User: What chemical problem does this site on a STAS domain-containing protein from Streptomycetaceae pose? Here are the sequences.

Target: MTSARPAAGLGVSALAGRPGLRLWGEIGLRTSRTWAGALESLPGLGGSARCVYLELSGVTFVDVAGATALALTAQGLDGGRRIIVHRPPPSLCRTLEMFWSDLAGIEVTA

Starting binder: SRRRLRRRIARILAKIGELITAIEEIDDDDDDEDFREVIDALRNQVRDAKDDEDLEYIVRFLDEILRRLGRILARRIRRRRRRRRR

In silico complex, binder last:
């Protein structure tokens, strides 16, 4: 299931072989609805899995509101579950480190 | 209204700026310039907002940032008090 042509500059597709999403483009004002939709779907993708995955190597920018939306989604997970964020852009890394360094529901991987 | 949303956002951003200033005045670390970059980026988004939907997006998450800055400030105050008791 692949979304190849995002109207607002953010694409979303399901990952192969693990529960999660791959995104590419930018996360900001013009793509906020696409990002919100992806985040809403994310907790349900894994069924009973402890981890769901976000592949962000194709995402070049995440604004502060986008980073906050991700953090709040992680806080809303049932206990013990995590979002694994692979290769986030520097803007997301910086915001998470600044404001959310104590958040257990997100793990960033290179 | 759009005007009322802009005034609310301006008040929250002013409070965020006050907290960042307070954090910088405490025994700080090297990352304090990143806080100023965040406030500048938020101000730019407000300036560039075209309608109420843009402004509602911006305001939706500002209270959470304000709360997180308050926690950061509290941690720095406690860290400074431990250092200065010597």
């Amino acid at each position: 299931m692949t979304s190849a042509r995002p109207a607002a500059g953010l694409g979303v597709s399901a990952l192969a072989g693990r529960p999660g999403l791959r995104l590419w483009g930018e996360i900001g004002l013009r793509t906020s609805r696409t990002w919100a939709g992806a985040l809403e779907s994310l907790p349900g993708l894994g069924g009973s899995a402890r981890c769901v995955y976000l592949e962000l190597s194709g995402v070049t920018f995440v604004d502060v509101a986008g980073a906050t939306a991700l953090a709040l989604t992680a806080q809303g997970l049932d206990g013990g579950r995590r979002i694994i964020v692979h290769r986030p852009p520097p803007s997301l890394c910086r915001t998470l480190e600044m404001f959310w360094s104590d958040l257990a529901g997100i793990e960033v991987t290179a | 209204s759009r005007r009322r949303l802009r005034r609310r956002i301006a008040r929250i951003l002013a409070k965020i700026g006050e907290l960042i200033t307070a954090i910088e005045e405490i025994d700080d670390d090297d990352d304090d310039e990143d806080f100023r970059e965040v406030i500048d980026a938020l101000r730019n988004q407000v300036r560039d907002a075209k309608d109420d939907e843009d402004l509602e997006y911006i305001v939706r998450f500002l209270d959470e940032i304000l709360r997180r800055l308050g926690r950061i400030l509290a941690r720095r105050i406690r860290r400074r008090r431990r250092r200065r008791r010597r």

Expert: The site mixes exposed hydrophobic side chains (V64, L72, M98, F99, W100) with charged ones (R30, R33, D63, R94, D102). The binder's second and third helices must cover the former while accommodating the latter. All structures and outcomes here are computed, not measured.

User: What do the binder substitutions E53Q and E64L do?

Expert: On helix 3, E53 forms a salt bridge with target R33, and E64 rests against target T68 and L72. The pair is expected to hurt binding. L64 keeps those neighbors, but Q53 only grazes R33, so losing the bridge without compensation may be the cost.

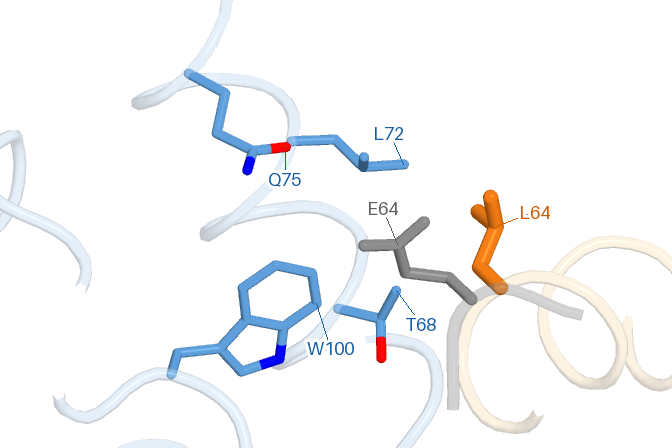
E64L near target T68, L72, Q75 and W100, with the old side chain gray, the new one orange and target residues blue. In every panel, a dashed line is a polar contact in that particular model; a bond that most other predictions lack is treated as absent in the text.

User: What about Q45F, E53W, Y57R and F61L?

Expert: Q45 and Y57 hydrogen-bond to target D63, and E53 pairs with R33. Y57 also covers target L29, S32 and A65, while F61 covers A65, T68, A69 and L72. This variant is predicted to bind far more weakly. No reliable pose emerges, so blame cannot be assigned.

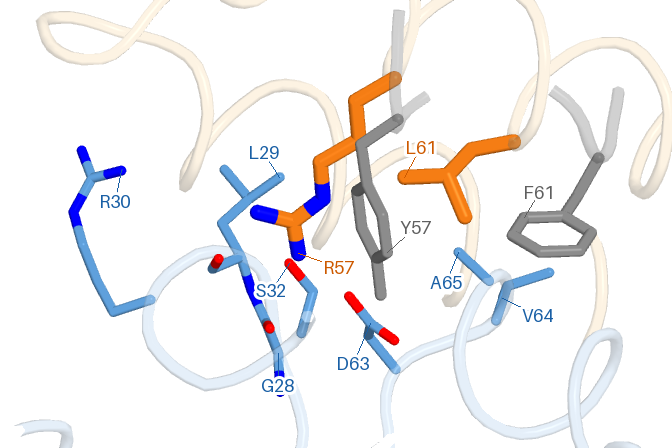
Y57R and F61L overlaid on the earlier pose, near target L29, S32, D63 and A65.

User: And D34K, D54S, I65V and R68M?

Expert: D34 touches target R94 and M98, D54 brushes L29, and I65 meets V64 and F99. R68 lies against target F99 and W100, hydrogen-bonding to the F99 backbone and pairing with D102. The set is predicted to be strongly deleterious. Its placement is uncertain, leaving the cause open.

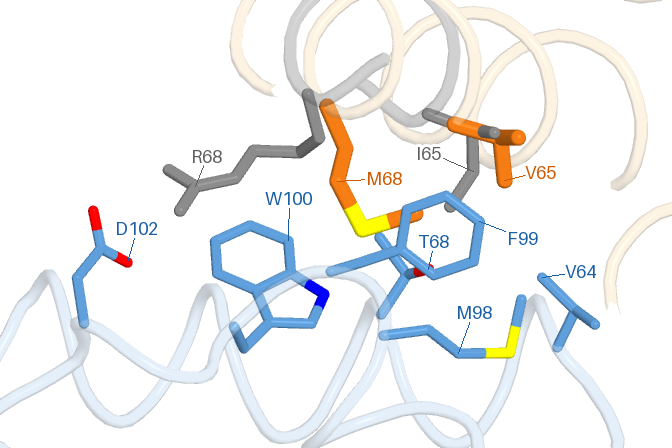
R68M and I65V overlaid on the earlier pose, near target V64, F99, W100 and D102.

User: How do V38Q and I58L fare?

Expert: V38, on helix 2, nestles against target V64, M98 and F99, while I58 hardly reaches L29. Weaker binding is predicted. L58 now contacts L29, and Q38 hydrogen-bonds to target T95 but leaves F99. A polar amide may suit this greasy patch poorly.

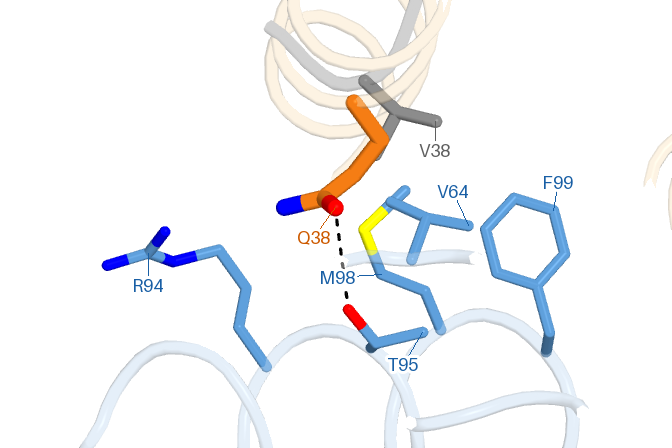
V38Q among target V64, T95, M98 and F99.

User: What happens with Q45S and D54E?

Expert: Q45 hydrogen-bonds to target D63, and D54 skims L29. Together they are expected to help, giving a new working design. S45 gives up that bond, but E54 lies against L29 and forms a salt bridge with target R30. Glutamate's extra methylene plausibly supplies the reach.

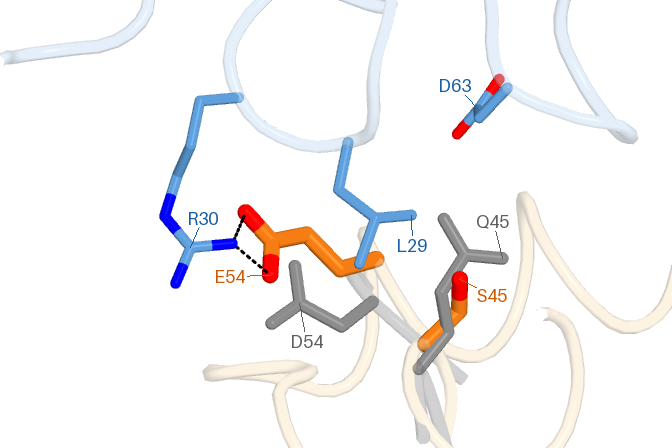
D54E and Q45S beside target L29, R30 and D63.

User: Suppose it takes S45I, D48I, E54Q and R68F.

Expert: S45 and D48 graze target L29 and R30 respectively, E54 engages both, and R68 holds F99, W100 and D102. Binding is predicted to be much weaker, so the working design stays. No dependable pose results, though removing several charges could contribute.

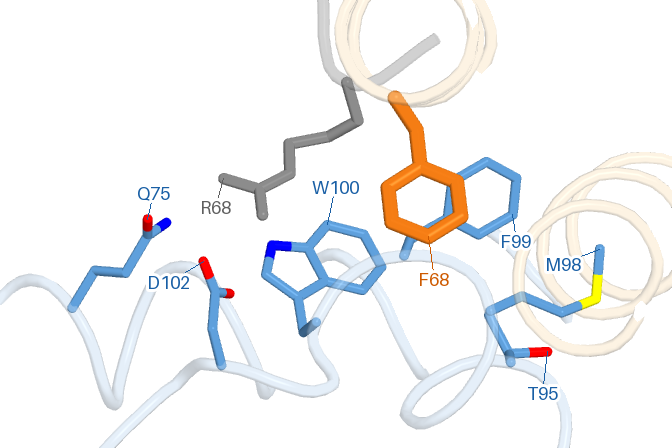
R68F overlaid on the earlier pose, near target F99, W100 and D102.

User: What does V38A do alone?

Expert: V38 contacts target V64, M98 and F99. Trimming it is predicted to be deleterious. A38 retains only F99, suggesting that in this setting alanine leaves space unfilled.

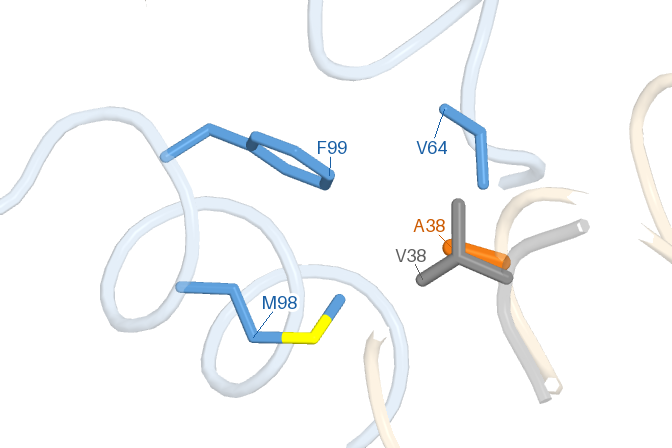
V38A facing target V64, M98 and F99.

User: And F35L, E37Q and R68L?

Expert: F35 sits on target M98 and F99, E37 pairs with R94, and R68 spans F99, W100 and D102. These substitutions are expected to hurt badly. The binder has no trustworthy placement, so their effects cannot be separated.

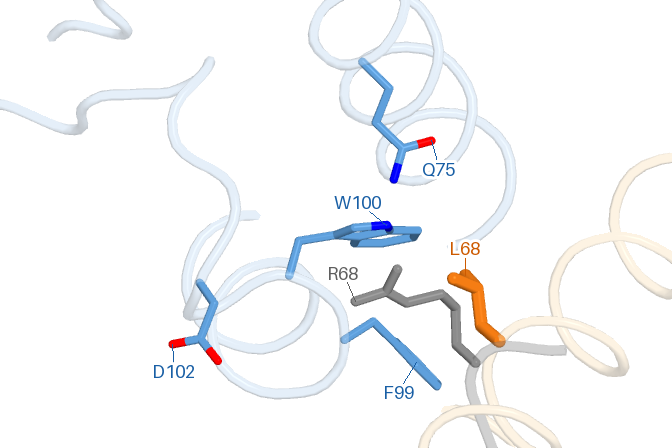
R68L near target Q75, F99, W100 and D102.

User: What of K50Y, E53Q and Y57Q?

Expert: K50, in a loop, sits near the similarly charged target R30. E53 pairs with target R33, and Y57 covers L29, S32 and A65. The prediction is far weaker binding. The pose is unresolved, but losing both the aromatic ring and the salt bridge is a plausible cause.

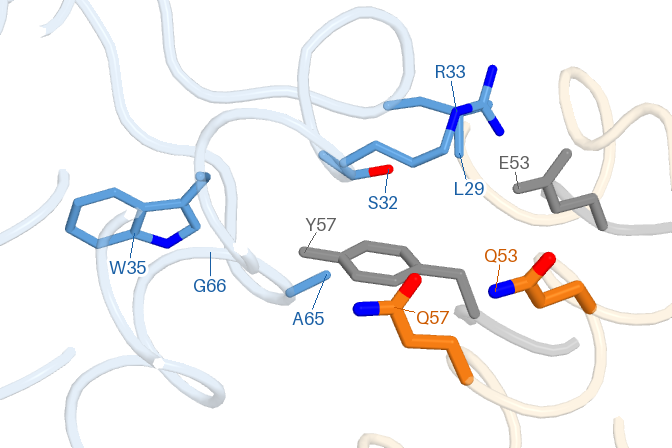
Y57Q and E53Q near target L29, S32, R33 and A65.

User: How about E37L and E64I?

Expert: E37 bridges to target R94, and E64 leans on T68 and L72. This pair is predicted to bind more weakly. I64 adds target W100 to its neighbors, while L37 finds no lasting partner. The added packing apparently fails to repay the lost carboxylates.

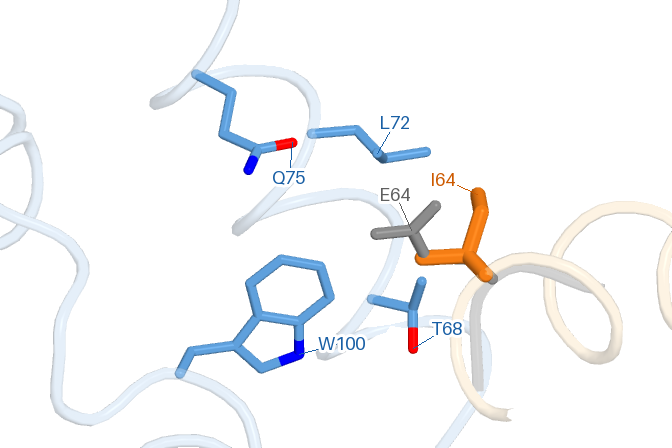
E64I beside target T68, L72, Q75 and W100.

User: What follows from E33Q, E37K, Y57K and R68E?

Expert: E33 has no regular partner. E37 pairs with target R94, Y57 covers L29, S32 and A65, and R68 engages F99, W100 and D102. The combination is expected to hurt greatly. No clear pose emerges, though both charge reversals could turn attraction into repulsion.

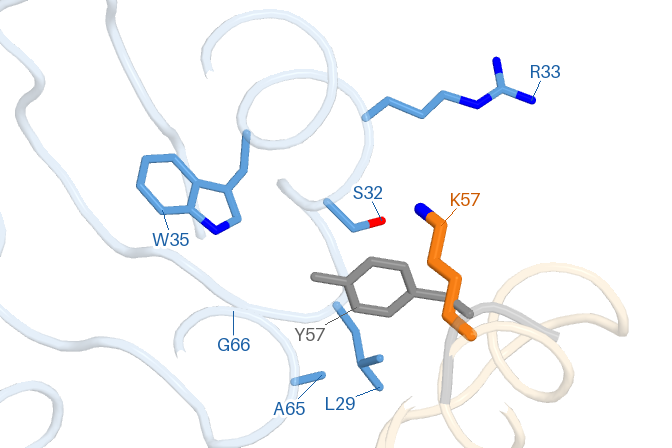
Y57K overlaid on the earlier pose, near target L29, S32 and A65.

User: And R68Q by itself?

Expert: R68 has its bond to the target F99 backbone, its bridge to D102, and packing against F99 and W100. The substitution is predicted to be beneficial and joins the working design. Q68 keeps only the packing, so those polar links appear dispensable. The contacts do not explain the gain.

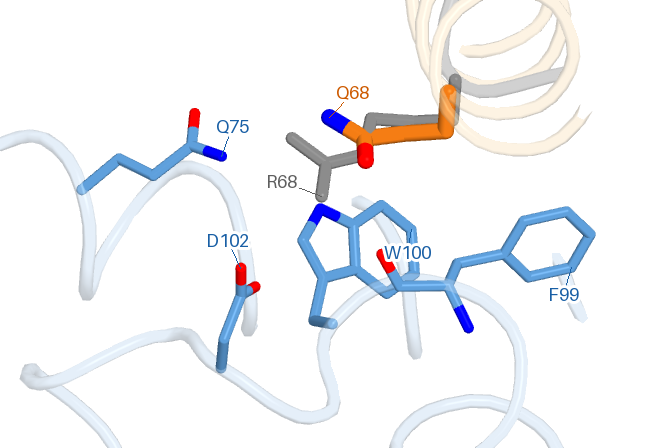
R68Q beside target F99, W100 and D102.

User: What do E33Q, A41D and E53W do?

Expert: E33 lacks a steady contact, A41 just reaches target V64, and E53 pairs with R33. The variant is predicted to bind more tightly, and all three are kept. Q33 meets target M98, and D41 hydrogen-bonds to the V64 backbone despite the nearby negative D63. W53 spreads over target S32, R33 and A36, while binder D51 and E54 take over pairing with R33. Binder E64 also gains a hydrogen bond to target W100. Broader coverage with R33 still paired may explain the gain, though no substitution is isolated.

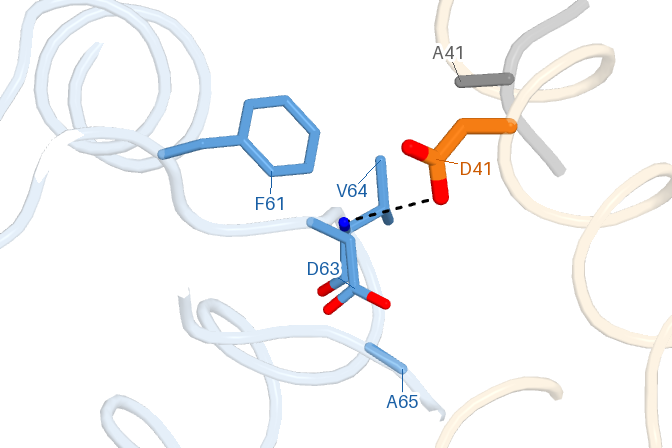
A41D near target D63, V64 and A65.

User: What about D34E, K50E, D51E and E54D?

Expert: D34 brushes target M98, and K50 has no stable partner. D51 and E54 pair with target R33, and E54 also touches L29. The set is predicted to be severely deleterious. There is no reliable pose, but the lengths of the acids around R33 may matter.

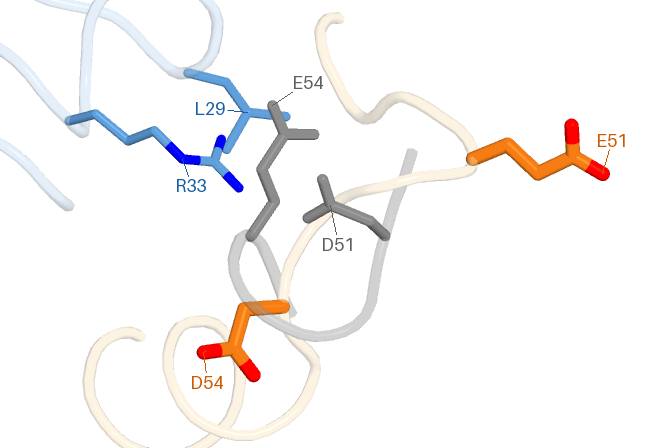
D51E and E54D overlaid on the earlier pose, near target L29 and R33.

User: And K50E alone?

Expert: K50 makes no consistent target contact. The substitution is predicted to be neutral and is not kept. E50 bridges to target R30 and binder D48 gains a backbone hydrogen bond with it, but binder E64 loses its bond to target W100. These may offset each other.

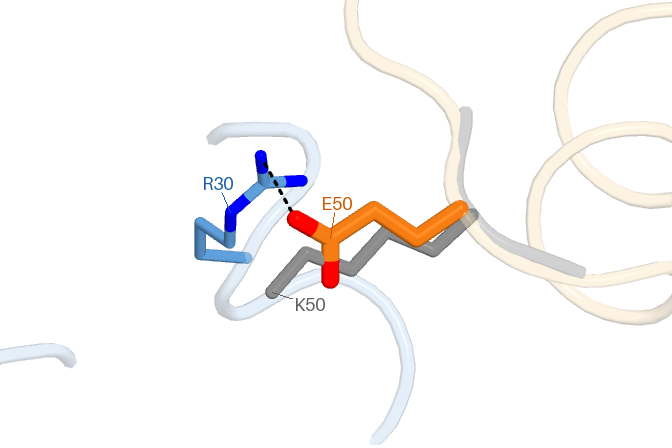
K50E beside target R30.

User: How do Y57R, F61Q and E64Q fare?

Expert: Y57 rests on target S32, and F61 on A65, T68, A69 and L72. E64 touches target T68, L72 and W100 and hydrogen-bonds to Q75 and W100. Much weaker binding is predicted. R57 scarcely reaches target A36, Q61 keeps only A65 and T68, and Q64 loses its hydrogen bonds. Binder R75 gains a bridge to target D102, but E54 loses R33. Giving up nonpolar cover and polar bonds together probably accounts for the drop.

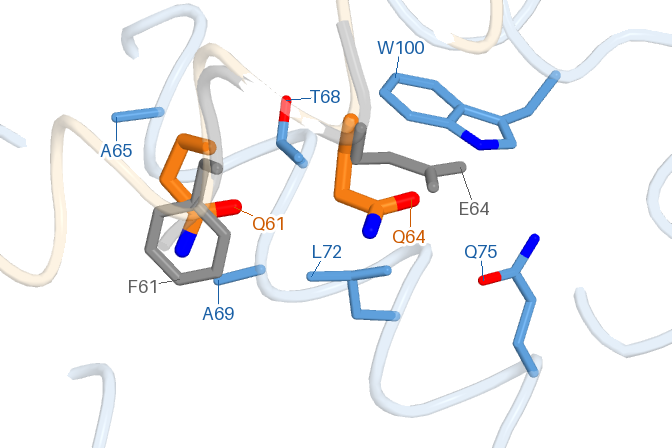
F61Q and E64Q near target A65, T68, L72, Q75 and W100.

User: What happens with D31Q, V38A, K50E and F61V?

Expert: D31 and K50 have no steady partners. V38 meets target V64, M98 and F99, and F61 meets A65, T68, A69 and L72. The set is expected to help and becomes the working design. Q31 and E50 stay unengaged, A38 touches V64 and F99, and V61 keeps A65 and T68. Binder D34, F35 and L42 gain packing on target M98, F99 and A65 respectively, though binder E37 loses its bridge to R94. Since V38A alone was predicted to hurt earlier, context seems to matter: shrinking both side chains may let the helices settle closer.

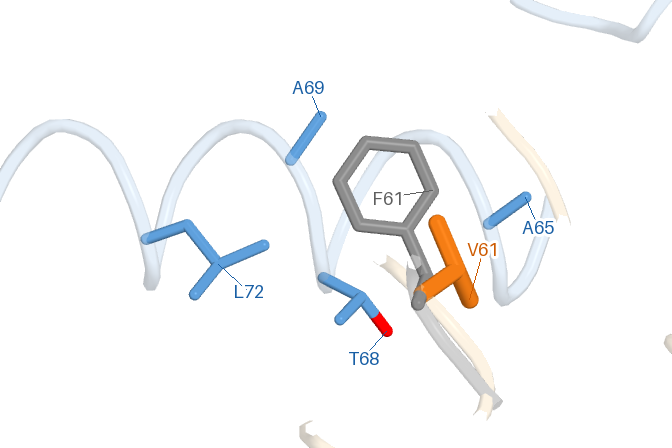
F61V facing target A65, T68, A69 and L72.

User: And D34M with E50A?

Expert: D34 lies against target M98, and E50 has no lasting contact. The predicted effect is neutral, so neither is kept. M34 touches target R94 as well as M98, and A50 remains free, suggesting that both positions tolerate some variety.

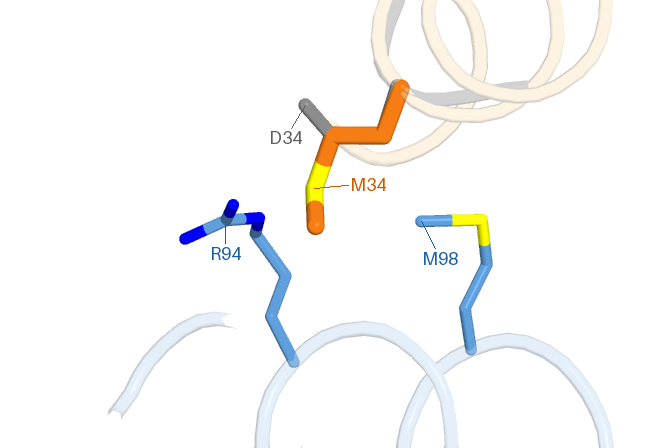
D34M beside target R94 and M98.

User: Which design is best overall?

Expert: It is the one carrying D31Q, E33Q, V38A, A41D, Q45S, K50E, E53W, D54E, F61V and R68Q. It is predicted to bind far more tightly than the start, with a confidently modelled interface.

Final binder: SRRRLRRRIARILAKIGELITAIEEIDDDDQDQDFREAIDDLRNSVRDAEDDWELEYIVRVLDEILRQLGRILARRIRRRRRRRRR

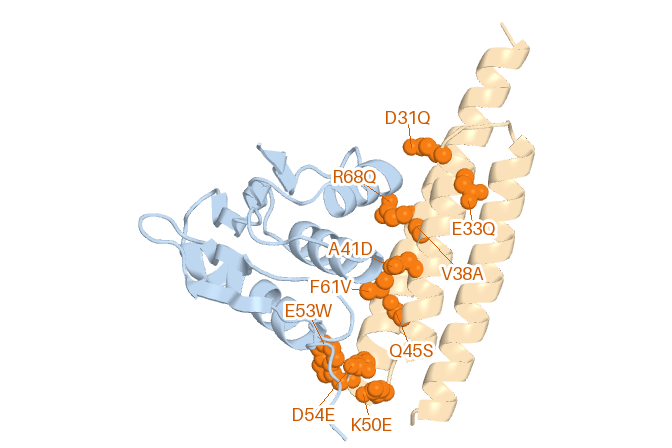
The final complex, with the target pale blue, the binder pale orange and side chains that differ from the start as orange spheres.

User: So what does this target want from a binder?

Expert: The predictions favor nonpolar cover over target V64, A65, T68, M98 and F99, supplied by binder F35, A38, L42, V61, I65 and L69. Small side chains at binder positions 38 and 61 work together, although alanine at 38 was unfavorable alone. Binder W53 and Y57 provide aromatic cover around target S32.

Around that core, the favored design has binder D51 and E54 pairing with target R33, D41 bonding to the V64 backbone, E64 bonding to Q75 and W100, and R71 pairing with D102. At binder position 68, against target F99 and W100, neutral glutamine is preferred to arginine.

The predictions discourage glutamine at binder positions 38 or 61, replacing Y57 or E64, and disturbing the acids around target R33, although each warning comes from combined substitutions. An extra salt bridge or contact does not by itself ensure tighter predicted binding.